Researcher: The target is a ParB/Sulfiredoxin domain-containing protein from Aeromonas, with this sequence: MPTIEFIKPISPETMIPALAIGIKEGEVETEMVTLQLSKIDQAWRKDRFSYSGLGGMDRKESKIRGVKNWISTYSKVHAPIIYITNNDPKNLFFVDGRHTTAFLTESGYKEAKFIIPSIQLNIILNSFA

The starting minibinder is: GLSKKAQRLIKKTTKLMRKILKLIKSKSKKDKRKAKRAAKKFERLAKKFERLADAAGFDIELETYADVFENFFRHIILGNGVLQ

Predicted starting complex, target first:
């Protein structure tokens, strides 16, 4: 499997909803971490309305093909952006990167880099690293 | 890179996201009405951006912003009852 460079999307600190993660102030500090795709998939697939893997209600095949072609061409992709709510890793949400994550998982990648809120570092690493 | 039209639309739509986040923190009825108006404008701009992204063919930057706007609408606007 080809090596993929994960790059930071434009301005992720403005895109994570502070109120959803218990912060009343401003922009959300983020960092990029390596997580296990199987663990993300296992938690995420329970949200059938957002799940973009096989059988998911939000799966768009044209986006899966688009990600595949993009990675084939450039060997790089925006790191998905995720967060959790209520300090519960089962409440996993994507800001961005659902179809990227689905494609990488289905292609047999074991891990990927994700953008997460810095305040959720320990909870996310304990659950998905 | 992104077209000038896409860049302007991203800038305007992102500015609305920040405005909505500030307004929904307030308990005042005036700010709740402002949040509702901003959310309706956000929805219109997000739909316009989706059409622009569809017309341009697959581009990872356009897809990223389309996802960001969709998830903001679902989780923040609808999730906090802003349009009710």
């Amino acid at each position: 499997m080809p090596t993929i460079e994960f790059i930071k999307p434009i301005s992720p600190e403005t895109m994570i909803p502070a109120l959803a993660i218990g912060i009343k102030e401003g922009e959300v500090e983020t960092e990029m971490v390596t997580l296990q795709l199987s663990k993300i998939d296992q938690a995420w697939r329970k949200d059938r309305f957002s799940y973009s893997g096989l059988g998911g209600m939000d799966r768009k095949e044209s986006k899966i093909r688009g990600v595949k072609n993009w990675i084939s061409t450039y060997s790089k992709v925006h790191a998905p952006i995720i967060y959790i709510t209520n300090n519960d890793p089962k409440n996993l949400f994507f800001v961005d990167g659902r179809h990227t994550t689905a494609f990488l998982t289905e292609s047999g990648y074991k891990e990927a880099k994700f953008i997460i809120p810095s305040i959720q570092l320990n909870i996310i690493l304990n659950s998905f690293a | 890179g992104l077209s000038k039209k896409a860049q302007r639309l991203i800038k305007k739509t992102t500015k609305l996201m920040r405005k909505i986040l500030k307004l929904i923190k307030s308990k005042s009825k005036k700010d709740k009405r402002k949040a509702k108006r901003a959310a309706k404008k956000f929805e219109r701009l997000a739909k316009k951006f989706e059409r622009l992204a569809d017309a341009a063919g697959f581009d990872i930057e356009l897809e990223t912003y389309a996802d960001v706007f969709e998830n903001f609408f679902r989780h923040i606007i609808l999730g906090n009852g802003v349009l009710q």

Modeller: Every structure discussed here, and every gain, loss or lack of change, is a computational estimate rather than a measurement.

Researcher: Binder Arg74, in helix 3, forms a salt bridge with target Asp58 and sits near the target's like-charged Arg98. What does arginine 74 to glycine do to affinity?

Modeller: It reduces predicted affinity, so the starting design remains the current lead. The mutant has no reliable bound arrangement from which to read contacts. Glycine cannot form the salt bridge and tends to loosen helices, and either could contribute.

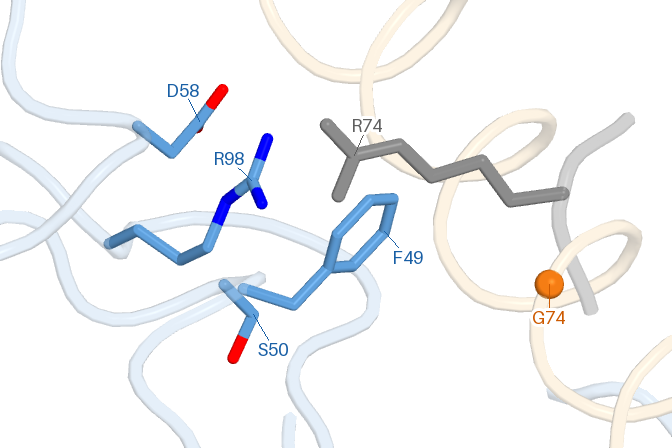
Arginine 74 to glycine, with the old side chain gray, the new residue orange, and target Phe49, Ser50, Asp58 and Arg98 blue. Each close-up shows one of several predicted models, with close polar atoms joined by dashes; a bond that most other predictions lack is treated as absent in the text.

Researcher: In the same helix, binder Asn71 hydrogen-bonds to the backbone of target Phe94 and Val95 and rests against Val95. Tell me whether asparagine 71 to arginine makes binding better or worse.

Modeller: Worse, by prediction, and the mutation is dropped. Its placement on the target is uncertain, but a long, charged side chain may fit poorly where a small amide meets the target's backbone.

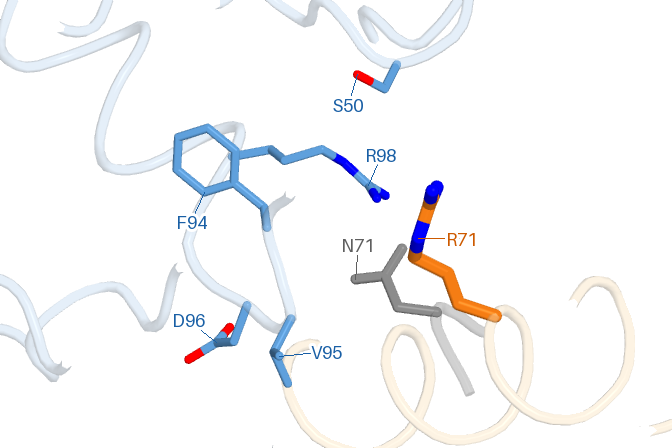
Asparagine 71 to arginine, with target Phe94, Val95, Asp96 and Arg98.

Researcher: Will the target be bound less tightly after asparagine 71 to glutamine, which lengthens that backbone-binding side chain?

Modeller: No, more tightly in the predictions, and this mutant becomes the current lead. Gln71 lies against target Val95 and Arg98, without the backbone hydrogen bonds. The extra reach may provide packing that outweighs their loss, while keeping the side chain neutral.

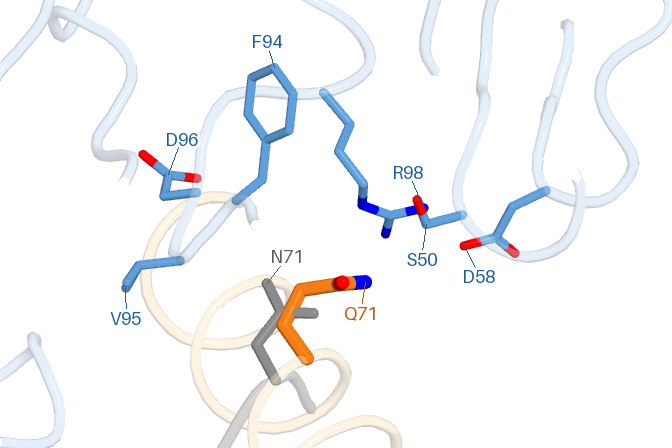
Asparagine 71 to glutamine, with target Phe94, Val95, Asp96 and Arg98.

Researcher: Phe58, in a binder loop, nestles against Gly66, Val67 and Trp70 on a target helix. Does the phenylalanine 58 to alanine mutant hold on as well as the current lead?

Modeller: No, it is expected to hold on far less well and is set aside. No dependable binding geometry emerges. Alanine's methyl group probably leaves bare the hydrophobic surface that the ring covers.

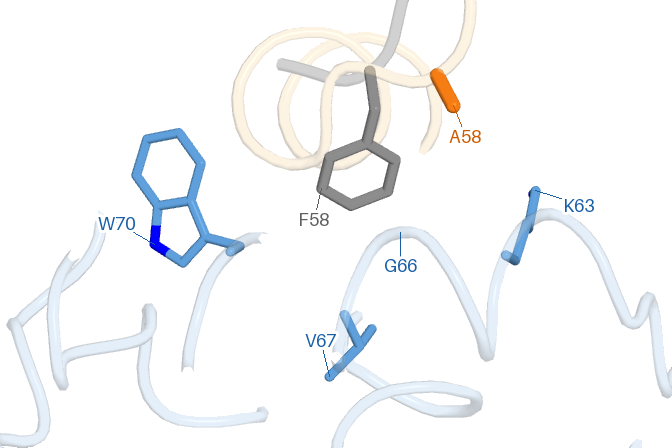
Phenylalanine 58 to alanine, with target Lys63, Gly66, Val67 and Trp70.

Researcher: Binder Ile60, early in helix 3, touches target Trp70 and His78. How does isoleucine 60 to tryptophan affect affinity?

Modeller: Computed affinity falls, so isoleucine stays. The mutant cannot be placed with confidence, though a plausible reading is that the bulky indole does not fit beside those two target rings.

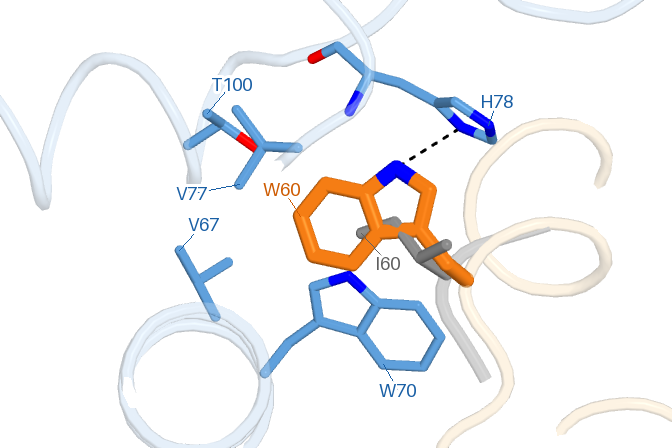
Isoleucine 60 to tryptophan, with target Val67, Trp70, Val77 and His78.

Researcher: The current lead's Gln71 contacts target Val95 and Arg98. Is binding better or worse with glutamine 71 to methionine?

Modeller: Predicted binding is worse, so glutamine is retained. Met71 touches target Ser50 and Arg98 but leaves Val95. Taken with asparagine and arginine, this suggests that the site prefers a neutral, polar side chain of glutamine's length.

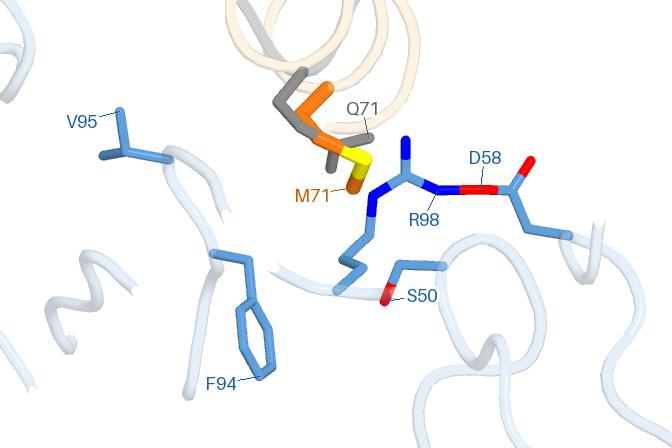
Glutamine 71 to methionine, with target Ser50, Val95 and Arg98.

Researcher: Binder Glu70, in helix 3, forms salt bridges with target Lys60 and Arg98, close to the target's like-charged Asp58. Will glutamate 70 to tyrosine loosen binding?

Modeller: Yes, modelled binding is looser, and the current lead stands. Tyr70 leans on target Arg98 but cannot pair charges with it. Binder Arg74 also switches its salt bridge from target Asp58 to Asp47. Packing seems an inadequate substitute for the negative charge.

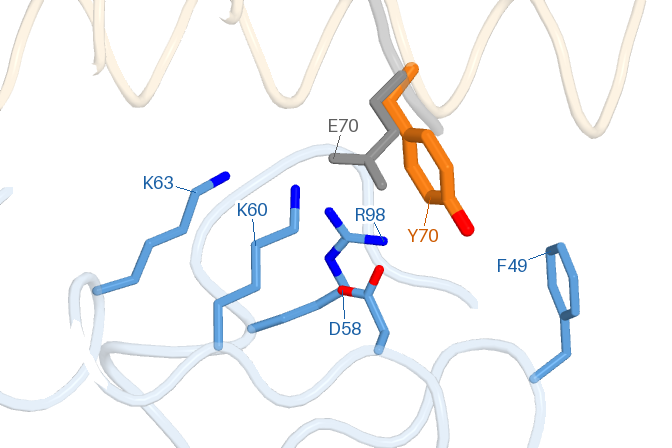
Glutamate 70 to tyrosine, with target Asp58, Lys60 and Arg98.

Researcher: Further along helix 3, binder His75 rests on target Phe93. Does the histidine 75 to arginine mutant still grip the target as well?

Modeller: Yes, and it is predicted to grip better, so it becomes the current lead, with Gln71 retained. Arg75 keeps the Phe93 contact and adds a salt bridge to target Asp47, while binder Ile24 gains contact with target Leu19. Arginine probably suits this spot because its long stem can pack while its tip reaches the acid.

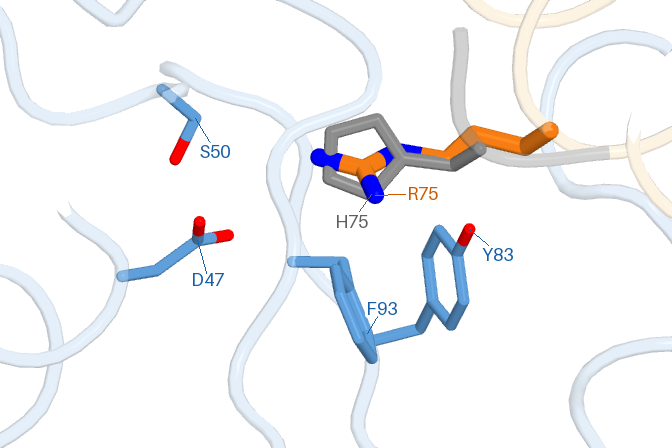
Histidine 75 to arginine, with target Asp47, Tyr83 and Phe93.

Researcher: In this lead, binder Arg74 sits near target Arg98 and shows no steady salt bridge. What does arginine 74 to threonine do to affinity?

Modeller: It sharply reduces predicted affinity, so arginine stays. The mutant has no convincing docked position, and the lead's contacts do not explain the loss. Like glycine, threonine suits a helix less well and cannot pair with nearby target acids, which may matter.

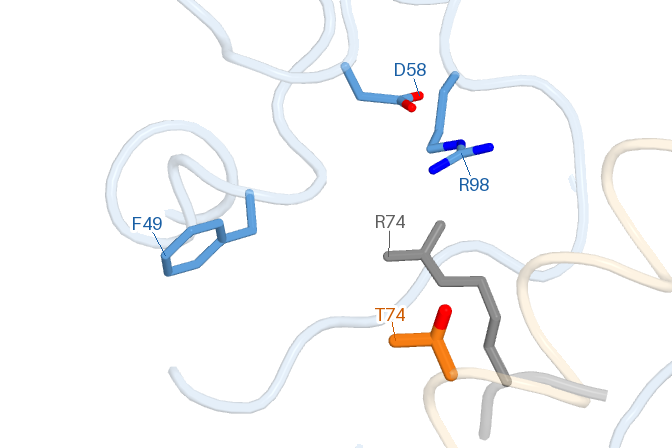
Arginine 74 to threonine, with target Phe49, Asp58 and Arg98.

Researcher: Binder Glu63, in helix 3, makes a salt bridge with target Lys63. Tell me whether glutamate 63 to arginine leaves binding better or worse.

Modeller: Far worse, as computed, and it is not kept. How this mutant would sit is unresolved. Reversing the charge likely turns attraction to the lysine into repulsion.

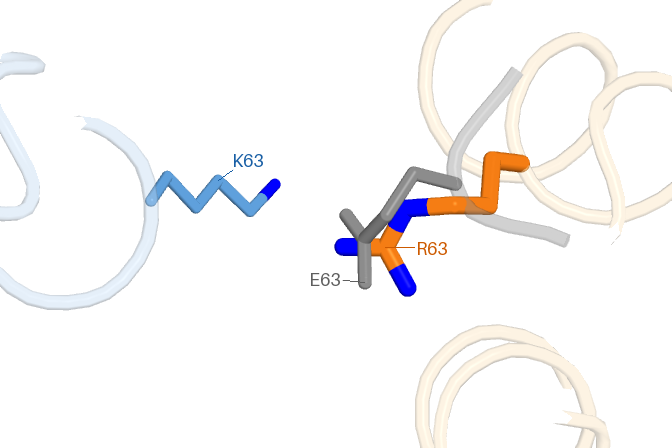
Glutamate 63 to arginine, with target Lys63.

Researcher: Binder Leu21, in helix 1, has no consistent contact with the target. Will the target be bound less tightly after leucine 21 to serine?

Modeller: No, it is predicted to be bound far more tightly. Ser21 joins Gln71 and Arg75 in the current lead. The serine only grazes target Glu25, while binder Thr64 gains packing against target Met15. These contacts hardly explain so large a gain, though removing the leucine may let the binder settle differently.

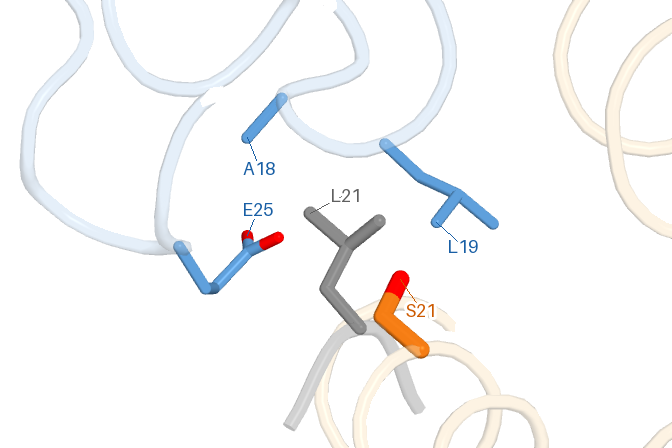
Leucine 21 to serine, with target Ala18, Leu19 and Glu25.

Researcher: Binder Glu70 now pairs with target Arg98 and is still near target Asp58. Does the glutamate 70 to alanine mutant hold on as well?

Modeller: No, its modelled hold is far weaker, so glutamate remains. There is no trustworthy complex to inspect. Alanine and tyrosine both remove the charge, suggesting that attraction to Arg98 outweighs any repulsion from Asp58.

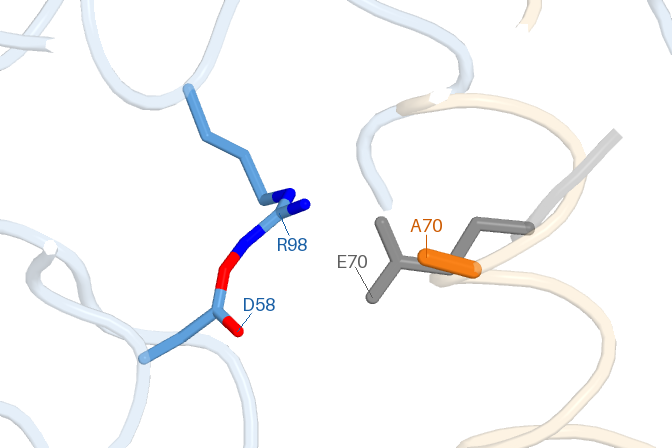
Glutamate 70 to alanine, with target Asp58 and Arg98.

Researcher: Binder Phe58 still covers target Gly66, Val67 and Trp70. What happens to affinity with phenylalanine 58 to glutamine?

Modeller: It drops steeply in the predictions, and the current lead is unchanged. The mutant's contacts are uncertain. Glutamine is longer than alanine, but its polar amide is probably a poor match for this hydrophobic patch.

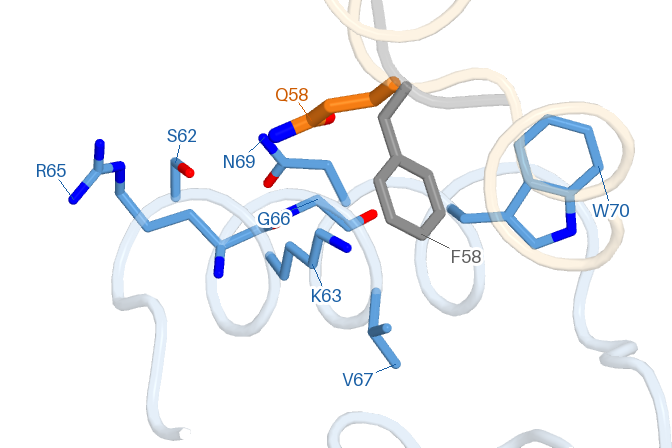
Phenylalanine 58 to glutamine, laid onto the earlier design's pose, with target Gly66, Val67 and Trp70.

Researcher: Binder Ala53, in helix 2, makes no lasting contact with the target. Is binding better or worse after alanine 53 to valine?

Modeller: Neither; predicted binding is about equal, and the mutation is not carried forward. Val53 has no steady target contact either, which probably explains why the added bulk matters little.

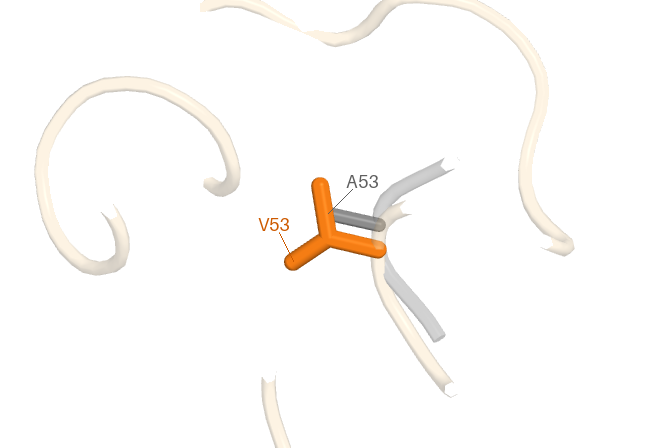
Alanine 53 to valine, with no target residue close enough to be drawn.

Researcher: Binder Glu63 retains its salt bridge to target Lys63. Will binding be less tight with glutamate 63 to phenylalanine?

Modeller: Yes, far less tight by prediction, so glutamate stays. No well-defined binding mode appears. Since a neutral ring and a positive arginine both fare badly, losing the acid may be the main cost in each case.

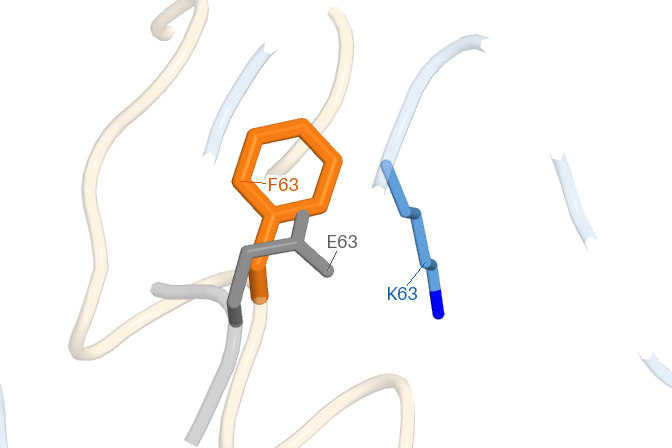
Glutamate 63 to phenylalanine, with target Lys63.

Researcher: Binder Ile60 now fits against target Trp70, Val77 and His78. Does the isoleucine 60 to arginine mutant hold the target as well as before?

Modeller: No, it is expected to hold far less well and is discarded. Arg60 keeps Trp70 and His78 and gains a salt bridge with target Asp96, but loses Val77. Together with tryptophan, this points to a compact hydrophobic fit that a new charge pair cannot replace.

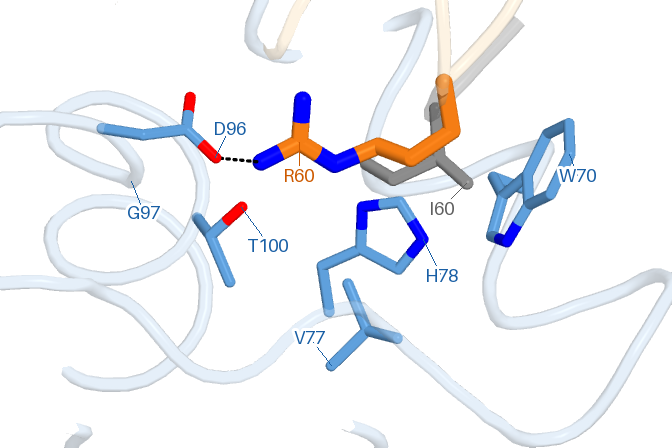
Isoleucine 60 to arginine, with target Trp70, Val77, His78 and Asp96.

Researcher: At the binder ring that lies on target Gly66, Val67 and Trp70, what does phenylalanine 58 to methionine do to affinity?

Modeller: It greatly reduces computed affinity, so phenylalanine is kept. The mutant's position on the target is unclear. With alanine, glutamine and even hydrophobic methionine falling short, the patch appears to favor a flat aromatic ring.

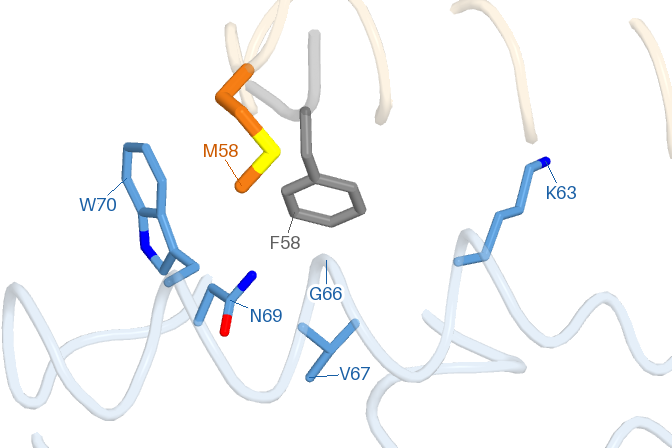
Phenylalanine 58 to methionine, with target Gly66, Val67 and Trp70.

Researcher: Which design comes out best overall?

Modeller: The one combining leucine 21 to serine, asparagine 71 to glutamine and histidine 75 to arginine. It is predicted to bind far better than the start, and its interface is modelled with confidence. Its sequence is: GLSKKAQRLIKKTTKLMRKISKLIKSKSKKDKRKAKRAAKKFERLAKKFERLADAAGFDIELETYADVFEQFFRRIILGNGVLQ

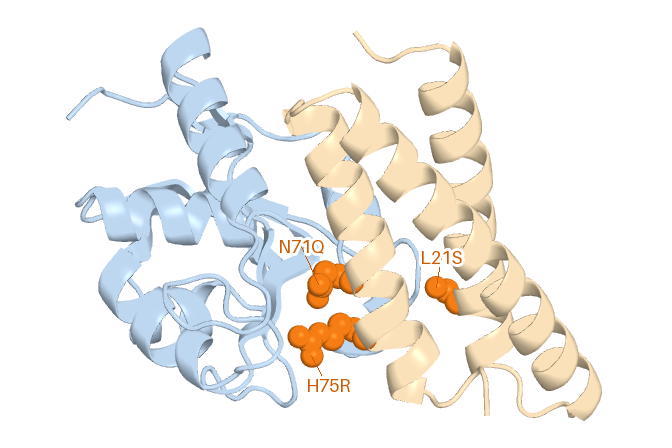
The whole final complex, with the target pale blue, the binder pale orange and the side chains that differ from the start as orange spheres.

Researcher: What does this target want from a binder?

Modeller: The predictions favor an interface carried by binder helix 3 and the loop before it. At one end, they favor aromatic Phe58 over target Gly66, Val67 and Trp70, and compact, hydrophobic Ile60 against target Trp70, Val77 and His78. Along the helix, they favor acids at 63 and 70, facing target Lys63 and Arg98, and neutral glutamine at 71 against target Val95. Arginine is preferred at 74, pairing with target Asp58 in the final model, and at 75, reaching target Asp47 and Phe93. In helix 1, serine is strongly preferred to leucine at 21, for unclear reasons.

Binder Thr64, Tyr65 and Val68 also cover target Met15, and binder Asp67 pairs with target Arg98, though no mutant tests these positions.

The predictions argue against removing the ring at 58, putting a bulky or positive residue at 60, giving up either acid at 63 or 70, using arginine or methionine at 71, or shortening 74. They also suggest judging each new contact by what it displaces: a salt bridge accompanies a gain at 75, where packing survives, and a large loss at 60, where some packing is lost.